The binder covers a patch on a gene transfer agent protein from Alphaproteobacteria where a helical surface runs into an adjoining loop. Nonpolar side chains lie there among polar and acidic groups and exposed backbone.

Target sequence: MSVSRELQTAILNALVADAGVGALVGDRIYDGMPSNGQYPCITVGPTDSFNEDLACVDARTETVQLDVWSRDQGRMGPCKDICDAVKDALHLADITLTQHALIRIRTGGIRVFRDADGITAHGVVTVEADLEEING

Starting nanobody (VHH): QVQLVESGGGLVQPGGSLRLSCAASGFTFSDYNMTWVRQAPGKGPEWIAVIVGDKPVPRTDSTKGRFTISRDNAKNTLYLQMTSLKPEDTALYYCAKINNDSNEDGSSYRGPGTQVTVSS

Here is the predicted structure of the unmutated complex.
Amino acid sequence: MSVSRELQTAILNALVADAGVGALVGDRIYDGMPSNGQYPCITVGPTDSFNEDLACVDARTETVQLDVWSRDQGRMGPCKDICDAVKDALHLADITLTQHALIRIRTGGIRVFRDADGITAHGVVTVEADLEEING
Amino acid sequence: QVQLVESGGGLVQPGGSLRLSCAASGFTFSDYNMTWVRQAPGKGPEWIAVIVGDKPVPRTDSTKGRFTISRDNAKNTLYLQMTSLKPEDTALYYCAKINNDSNEDGSSYRGPGTQVTVSS
């Protein structure tokens, strides 16, 4: 399993395990928008990786975008509440991976806007993780 | 097809204990996170606990320390051990398969539930 896929799964599971996130979105946390997805929900997006060129150490930085979606007649407050819960769940979280060592995870930023349809609020939460491959 | 069948409910006195079971079939049980949910009459669903992989996570403060979620992947079975039961624990208890895969239908799957009644 690639480091990017392992990280995506670990983030998804951490959100599923968090009581604050669950109170707002239930189990509607996906690795992409499903065909009949319900609102509000969270999608865990693709990763961007940047290798650290360190001698004798396979280290990398992964950036993952989380998308938060809500519909309350265009109100952005509910979306912001979910983004804040996501930040609380993930910022400096101690997440265990199986094939990689997590050095650090943090949230980089939160942006919330209204979609062009005027009824959907869209939040973007950027997550950055520093990783080391265990088997090199 | 996914099937979840709960058992182990019943009538019990306050302070008593019950162990609920959820037999799973139609999917690779060990691949999915699972949860117990309860619903009392006239109330919305309440997420009691989730098990993420093999790690139990309590979700409701009022049952924390009294209810423990666990799983046996060899038997495709989810459990809820309930102790120090109180009348306010009276509810329909059901298990649910958590679906996080975008290639599947976004619907959650749950069983029909088992009734727990705590009364003198």
């Amino acid at each position: 399993m690639s480091v990017s896929r392992e990280l995506q799964t670990a983030i998804l599971n951490a959100l599923v395990a968090d009581a604050g996130v669950g109170a707002l979105v239930g189990d509607r946390i996906y690795d992409g928008m499903p065909s009949n997805g319900q609102y509000p929900c969270i999608t865990v997006g693709p990763t961007d990786s940047f290798n650290e060129d360190l001698a004798c150490v396979d280290a990398r930085t992964e950036t993952v975008q989380l998308d938060v979606w809500s519909r309350d007649q265009g109100r952005m407050g509910p979306c912001k509440d979910i983004c804040d819960a996501v930040k609380d769940a993930l910022h400096l979280a101690d997440i265990t991976l199986t094939q990689h060592a997590l050095i650090r995870i943090r949230t980089g930023g939160i942006r919330v806007f209204r979609d062009a349809d005027g009824i959907t609020a869209h939040g973007v939460v950027t997550v950055e993780a520093d990783l080391e491959e265990i088997n090199g | 097809q996914v099937q979840l069948v709960e058992s182990g409910g019943g009538l019990v006195q306050p302070g008593g204990s019950l162990r609920l079971s959820c037999a799973a079939s139609g999917f690779t049980f060990s691949d999915y996170n699972m949860t117990w949910v309860r619903q009392a009459p006239g109330k919305g669903p309440e997420w009691i606990a989730v098990i993420v992989g093999d790690k139990p996570v309590p979700r409701t403060d009022s049952t924390k320390g009294r209810f423990t979620i666990s799983r046996d992947n060899a038997k495709n079975t989810l459990y809820l051990q309930m102790t120090s039961l109180k009348p306010e624990d009276t509810a329909l208890y059901y298990c649910a398969k958590i679906n996080n895969d975008s290639n599947e239908d976004g619907s959650s799957y749950r069983g029909p539930g088992t009734q727990v009644t705590v009364s003198s």

Residues are numbered sequentially along each chain, without an antibody numbering scheme. All structures and binding outcomes here are computed predictions, untested by experiment. Each variant is made from, and compared with, the best design so far, called the parent.

## S108R

Q: Ser108 in the binder's CDR3 only grazes target Asp27. What does a positively charged arginine do here?

A: Predicted affinity is essentially unchanged, and the parent stays. Arg108 finds no lasting partner, so the nearby opposite charge yields no stable salt bridge. Elsewhere, CDR3 gains contact with target Pro34 and loses its hydrogen bonds to target Asn36.

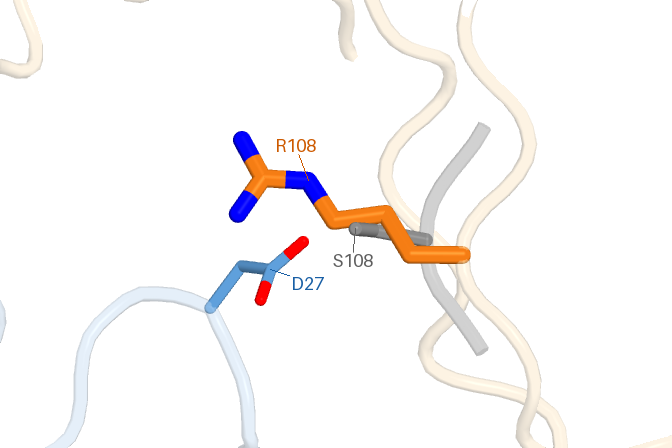
S108R beside target Asp27, with the old side chain gray, the new one orange and target residues blue. The close-ups each come from a single predicted structure, whose polar contacts are dashed; only those that persist from model to model count as bonds in the text.

## N100Y

Q: Asn100 in CDR3 rests against target Leu12, hydrogen bonds to the backbone of Ile29 and pairs backbone to backbone with Asp31. How does the larger tyrosine fare?

A: It is predicted to bind better, and this variant becomes the parent. Tyr100 keeps the backbone pairing, lies against target Leu12, Val16 and Ile29, and hydrogen bonds to Asn13 and the backbones of Leu12 and Asn13. Its ring probably fills the nonpolar space between helix and loop while its hydroxyl anchors it. Among other shifts, binder Arg59 gains a hydrogen bond to the backbone of target Gly26.

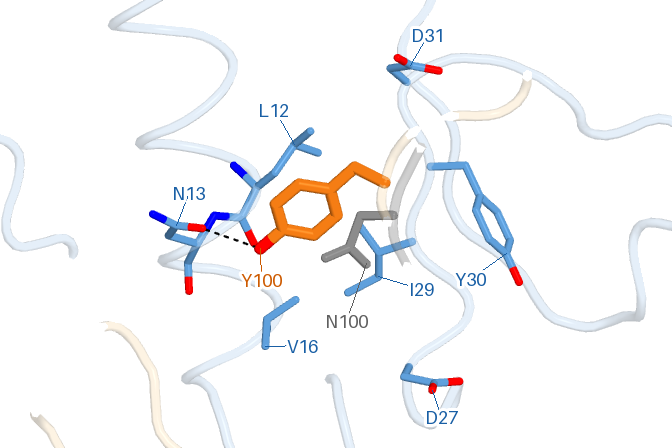
N100Y among target Leu12, Asn13, Val16, Ile29 and Asp31.

## G106L

Q: Gly106 in the parent's CDR3 has no persistent contact with the target. Does giving it a leucine side chain matter?

A: The mutation is expected to reduce affinity and is dropped. Leu106 also stays unengaged, and binder Val52 loses contact with target Asn13. The contacts explain little, though the loop may need glycine's flexibility.

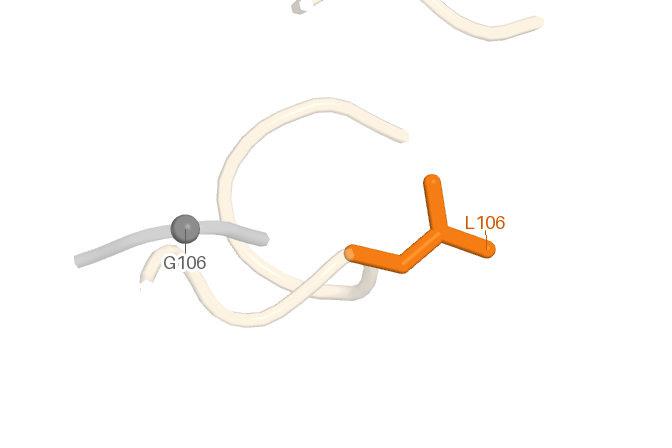
G106L, with the old binder laid onto the new pose and no target residue close enough to draw.

## Y100L

Q: Binder Tyr100 combines hydrogen bonds with nonpolar contacts to target Leu12, Val16 and Ile29. What happens with a purely hydrophobic leucine?

A: Predicted affinity is far lower, so tyrosine stays. The variant cannot be placed reliably on the target, leaving its contacts unknown. Losing both ring and hydroxyl is a plausible cause.

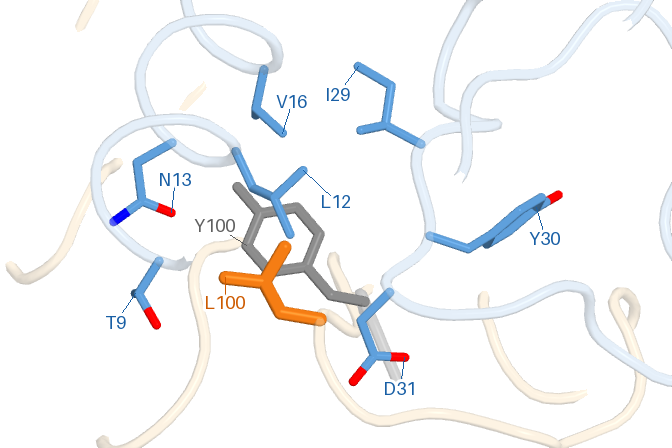
Y100L with target Leu12, Asn13, Val16 and Ile29.

## R59K

Q: Arg59 in CDR2 touches target Gly22 and hydrogen bonds to the backbones of Val16 and Gly26. How does lysine, with the same charge, compare?

A: It is predicted to bind worse and is not kept. Lys59 bonds to the backbones of target Val16 and Asp18 and touches Ala19, but leaves Gly22 and Gly26. Its amine probably cannot span the same sites as arginine's broad guanidinium group.

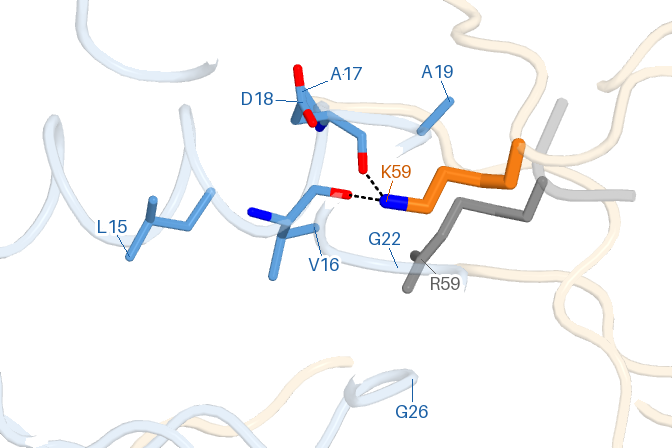
R59K with target Val16, Asp18, Ala19, Gly22 and Gly26.

## S102L

Q: Ser102 in CDR3 hydrogen bonds to target Asp31 through both side chain and backbone, and sits against Gly32 and Pro34. What follows from a change to leucine?

A: The mutation is expected to reduce affinity sharply, and serine remains. Leu102 retains only the Pro34 contact, while binder Arg59 loses target Gly22 and Gly26. A small hydroxyl likely suits this acidic stretch of loop far more than nonpolar bulk does.

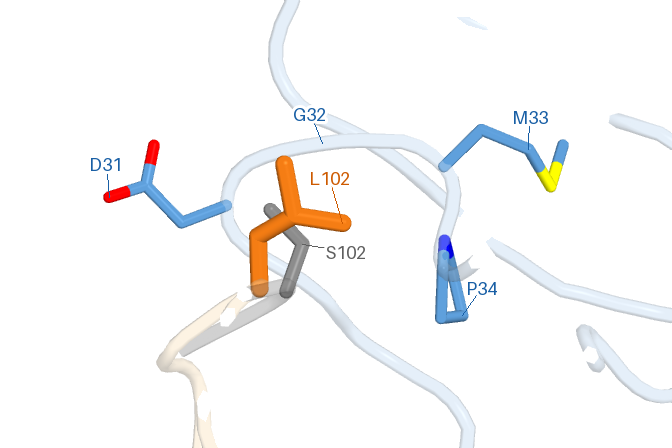
S102L beside target Asp31, Gly32, Met33 and Pro34.

## Y100I

Q: Binder Tyr100 reaches from target Ile29 across to Leu12, Asn13 and Val16. What does the beta-branched isoleucine do in its place?

A: This variant is predicted to bind much worse and is set aside. Ile100 keeps just the Leu12 contact and the backbone pairing with target Asp31. Taken with the leucine result, this suggests that hydrophobicity cannot replace tyrosine's reach and hydrogen bonding.

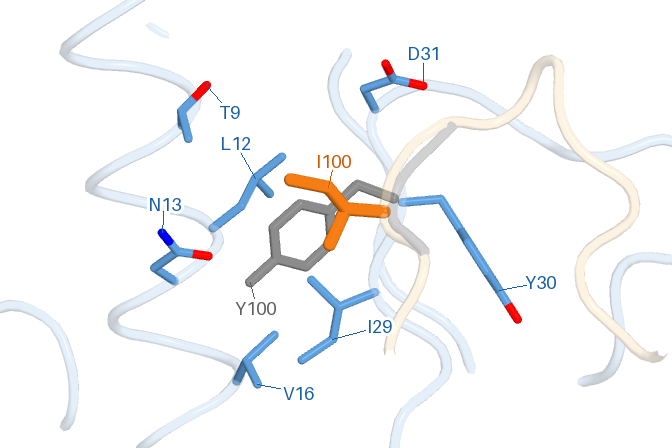
Y100I with target Leu12, Asn13, Val16, Ile29 and Asp31.

## N33G

Q: Asn33 in CDR1 hydrogen bonds to target Asn13. What is the effect of removing its side chain?

A: Predicted affinity is lower, so the parent stands. Gly33 makes no stable contact, and binder Trp47 and Arg59 both lose their hold on target Gly26. The amide may help seat the binder as well as supply a bond.

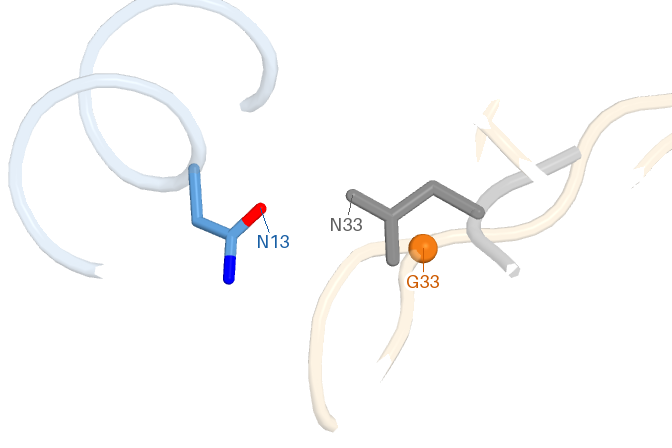
N33G next to target Asn13.

## V50H

Q: Val50 in CDR2 lies against target Val16. How does the interface respond to histidine?

A: A large drop in affinity is predicted, and valine is retained. No dependable binding arrangement emerges. A bigger, more polar ring may fit poorly against the target's nonpolar valine.

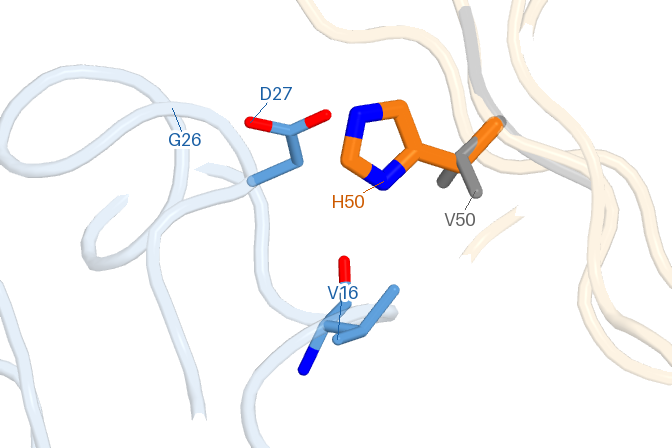
V50H, with the variant laid onto the earlier design's pose, near target Val16, Gly26 and Asp27.

## N99M

Q: Asn99 in CDR3 only brushes target Ile29 and Tyr30. What does the longer, nonpolar methionine change?

A: It is expected to reduce affinity and is not carried forward. Met99 merely skims Ile29, and binder Ser102 loses its side-chain hydrogen bond to target Asp31. Asparagine may therefore act indirectly, by shaping CDR3.

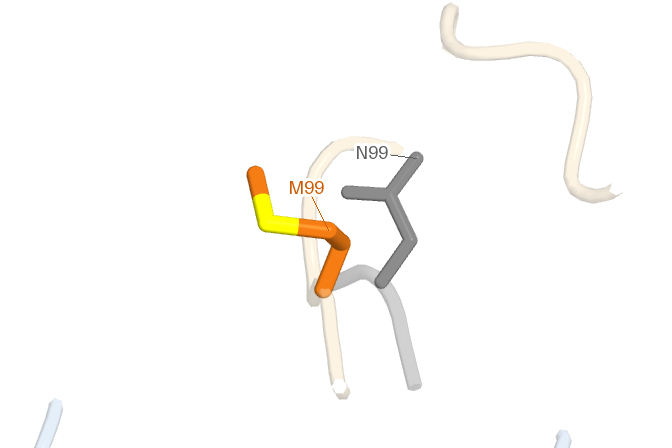
N99M, with no target residue near enough to be shown.

## I98R

Q: Ile98 in CDR3 contacts target Val16, with the acidic Asp27 nearby. How does arginine fare in this setting?

A: Predicted affinity is much lower, and the parent is unchanged. The modelled complex is too uncertain to assign contacts. A long, charged side chain is probably costly to bury beside Val16.

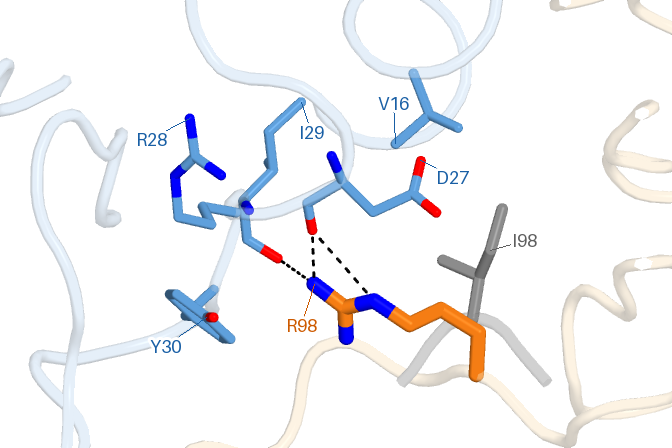
I98R with target Val16, Asp27, Arg28, Ile29 and Tyr30.

## I98T

Q: Threonine is branched like isoleucine but smaller and polar. What happens when it replaces binder Ile98 against target Val16?

A: It too is predicted to bind far worse, so isoleucine stays. Again there is no trustworthy placement. Both substitutions are consistent with a need for nonpolar bulk here.

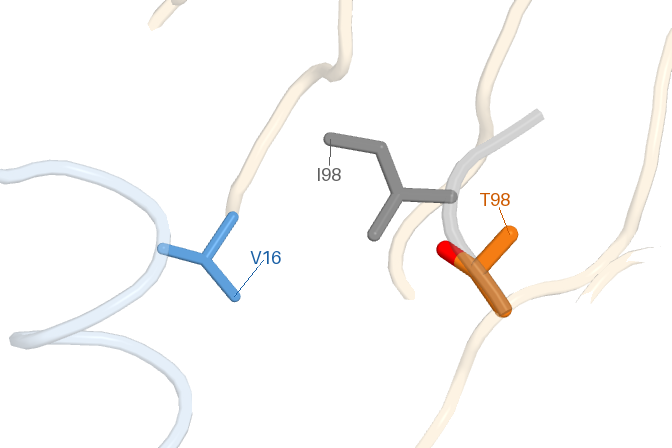
I98T beside target Val16.

## P58V+R59F

Q: In CDR2, Pro58 scarcely reaches target Ala19, while Arg59 touches target Gly22 and bonds to the backbones of Val16 and Gly26. What do valine and phenylalanine do together?

A: The pair is expected to enhance affinity, and this variant becomes the parent. Val58 has no lasting target contact, while Phe59 gives up arginine's hydrogen bonds and lies over target Ala17, Asp18 and Ala19. Covering this alanine-rich surface may help, as may freeing the backbone from proline, but the effects cannot be separated.

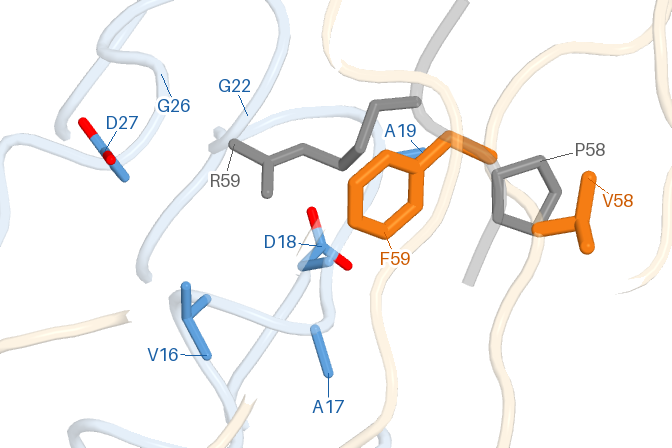
P58V+R59F with target Val16, Ala17, Asp18, Ala19, Gly22 and Gly26.

## K55R

Q: Lys55 in CDR2 forms a salt bridge with target Asp94. Does arginine make a difference?

A: Predicted affinity is about level, and lysine is kept. Arg55 lacks the salt bridge and only grazes target Ala17, which suggests that this ion pair contributes little.

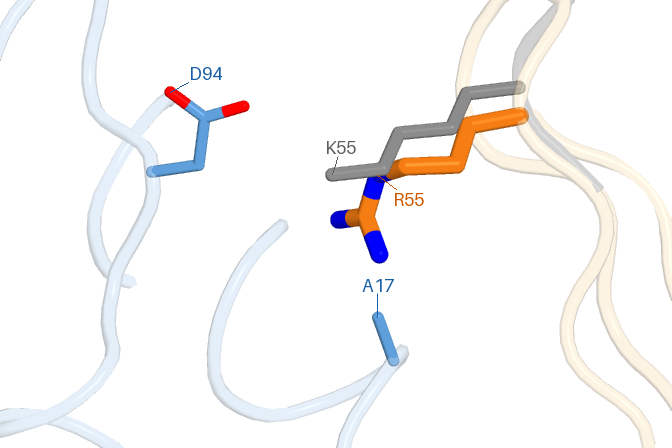
K55R with target Ala17 and Asp94.

## F59M

Q: Binder Phe59 covers target Ala17, Asp18 and Ala19. How does a flexible methionine compare with the rigid ring?

A: Predicted affinity is higher, and the mutation is kept. Met59 touches the same residues, so the contacts alone do not explain the gain. Its chain may follow the surface more closely.

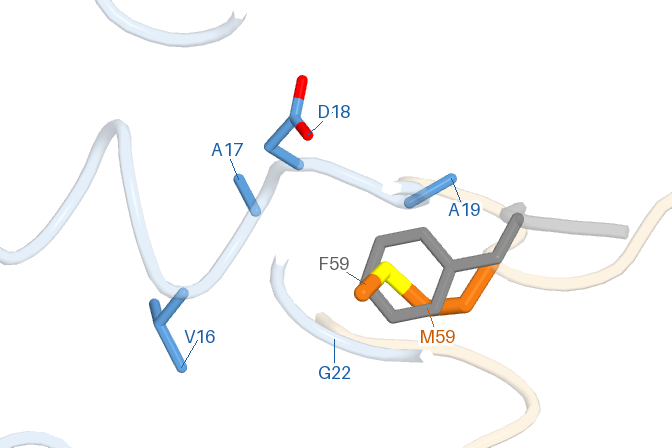
F59M against target Ala17, Asp18 and Ala19.

## The resulting design

The best design carries N100Y+P58V+R59M relative to the start and is predicted to bind far better than it.

Final sequence: QVQLVESGGGLVQPGGSLRLSCAASGFTFSDYNMTWVRQAPGKGPEWIAVIVGDKPVVMTDSTKGRFTISRDNAKNTLYLQMTSLKPEDTALYYCAKINYDSNEDGSSYRGPGTQVTVSS

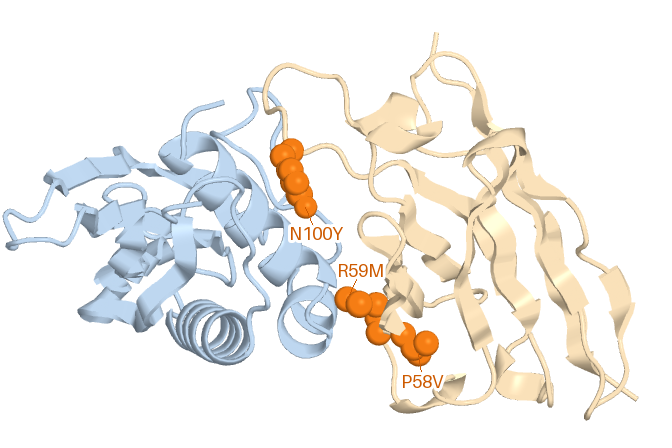
The whole final complex, with the target pale blue, the binder pale orange and the side chains changed by N100Y+P58V+R59M as orange spheres.

## What this target wants

The predictions favor a binder that holds both the helical surface and the loop. In CDR3, that means tyrosine at 100, with its ring among target Leu12, Val16 and Ile29 and its hydroxyl bonded to the helix, and a small hydrogen-bonding side chain at 102 for target Asp31. Target Val16 is best met by nonpolar residues such as binder Ile98 and Val50, and target Asn13 by the amide of binder Asn33. Over target Ala17 to Ala19, the favored residue is a flexible, nonpolar methionine at binder position 59, tested only alongside Val58.

The predictions argue most strongly against aliphatic replacements for binder Tyr100, nonpolar bulk at 102, and polar or charged residues at 50 and 98. They also favor keeping binder Asn99 and Gly106, although these make little direct contact, and they show no benefit from arginine at 55 or 108.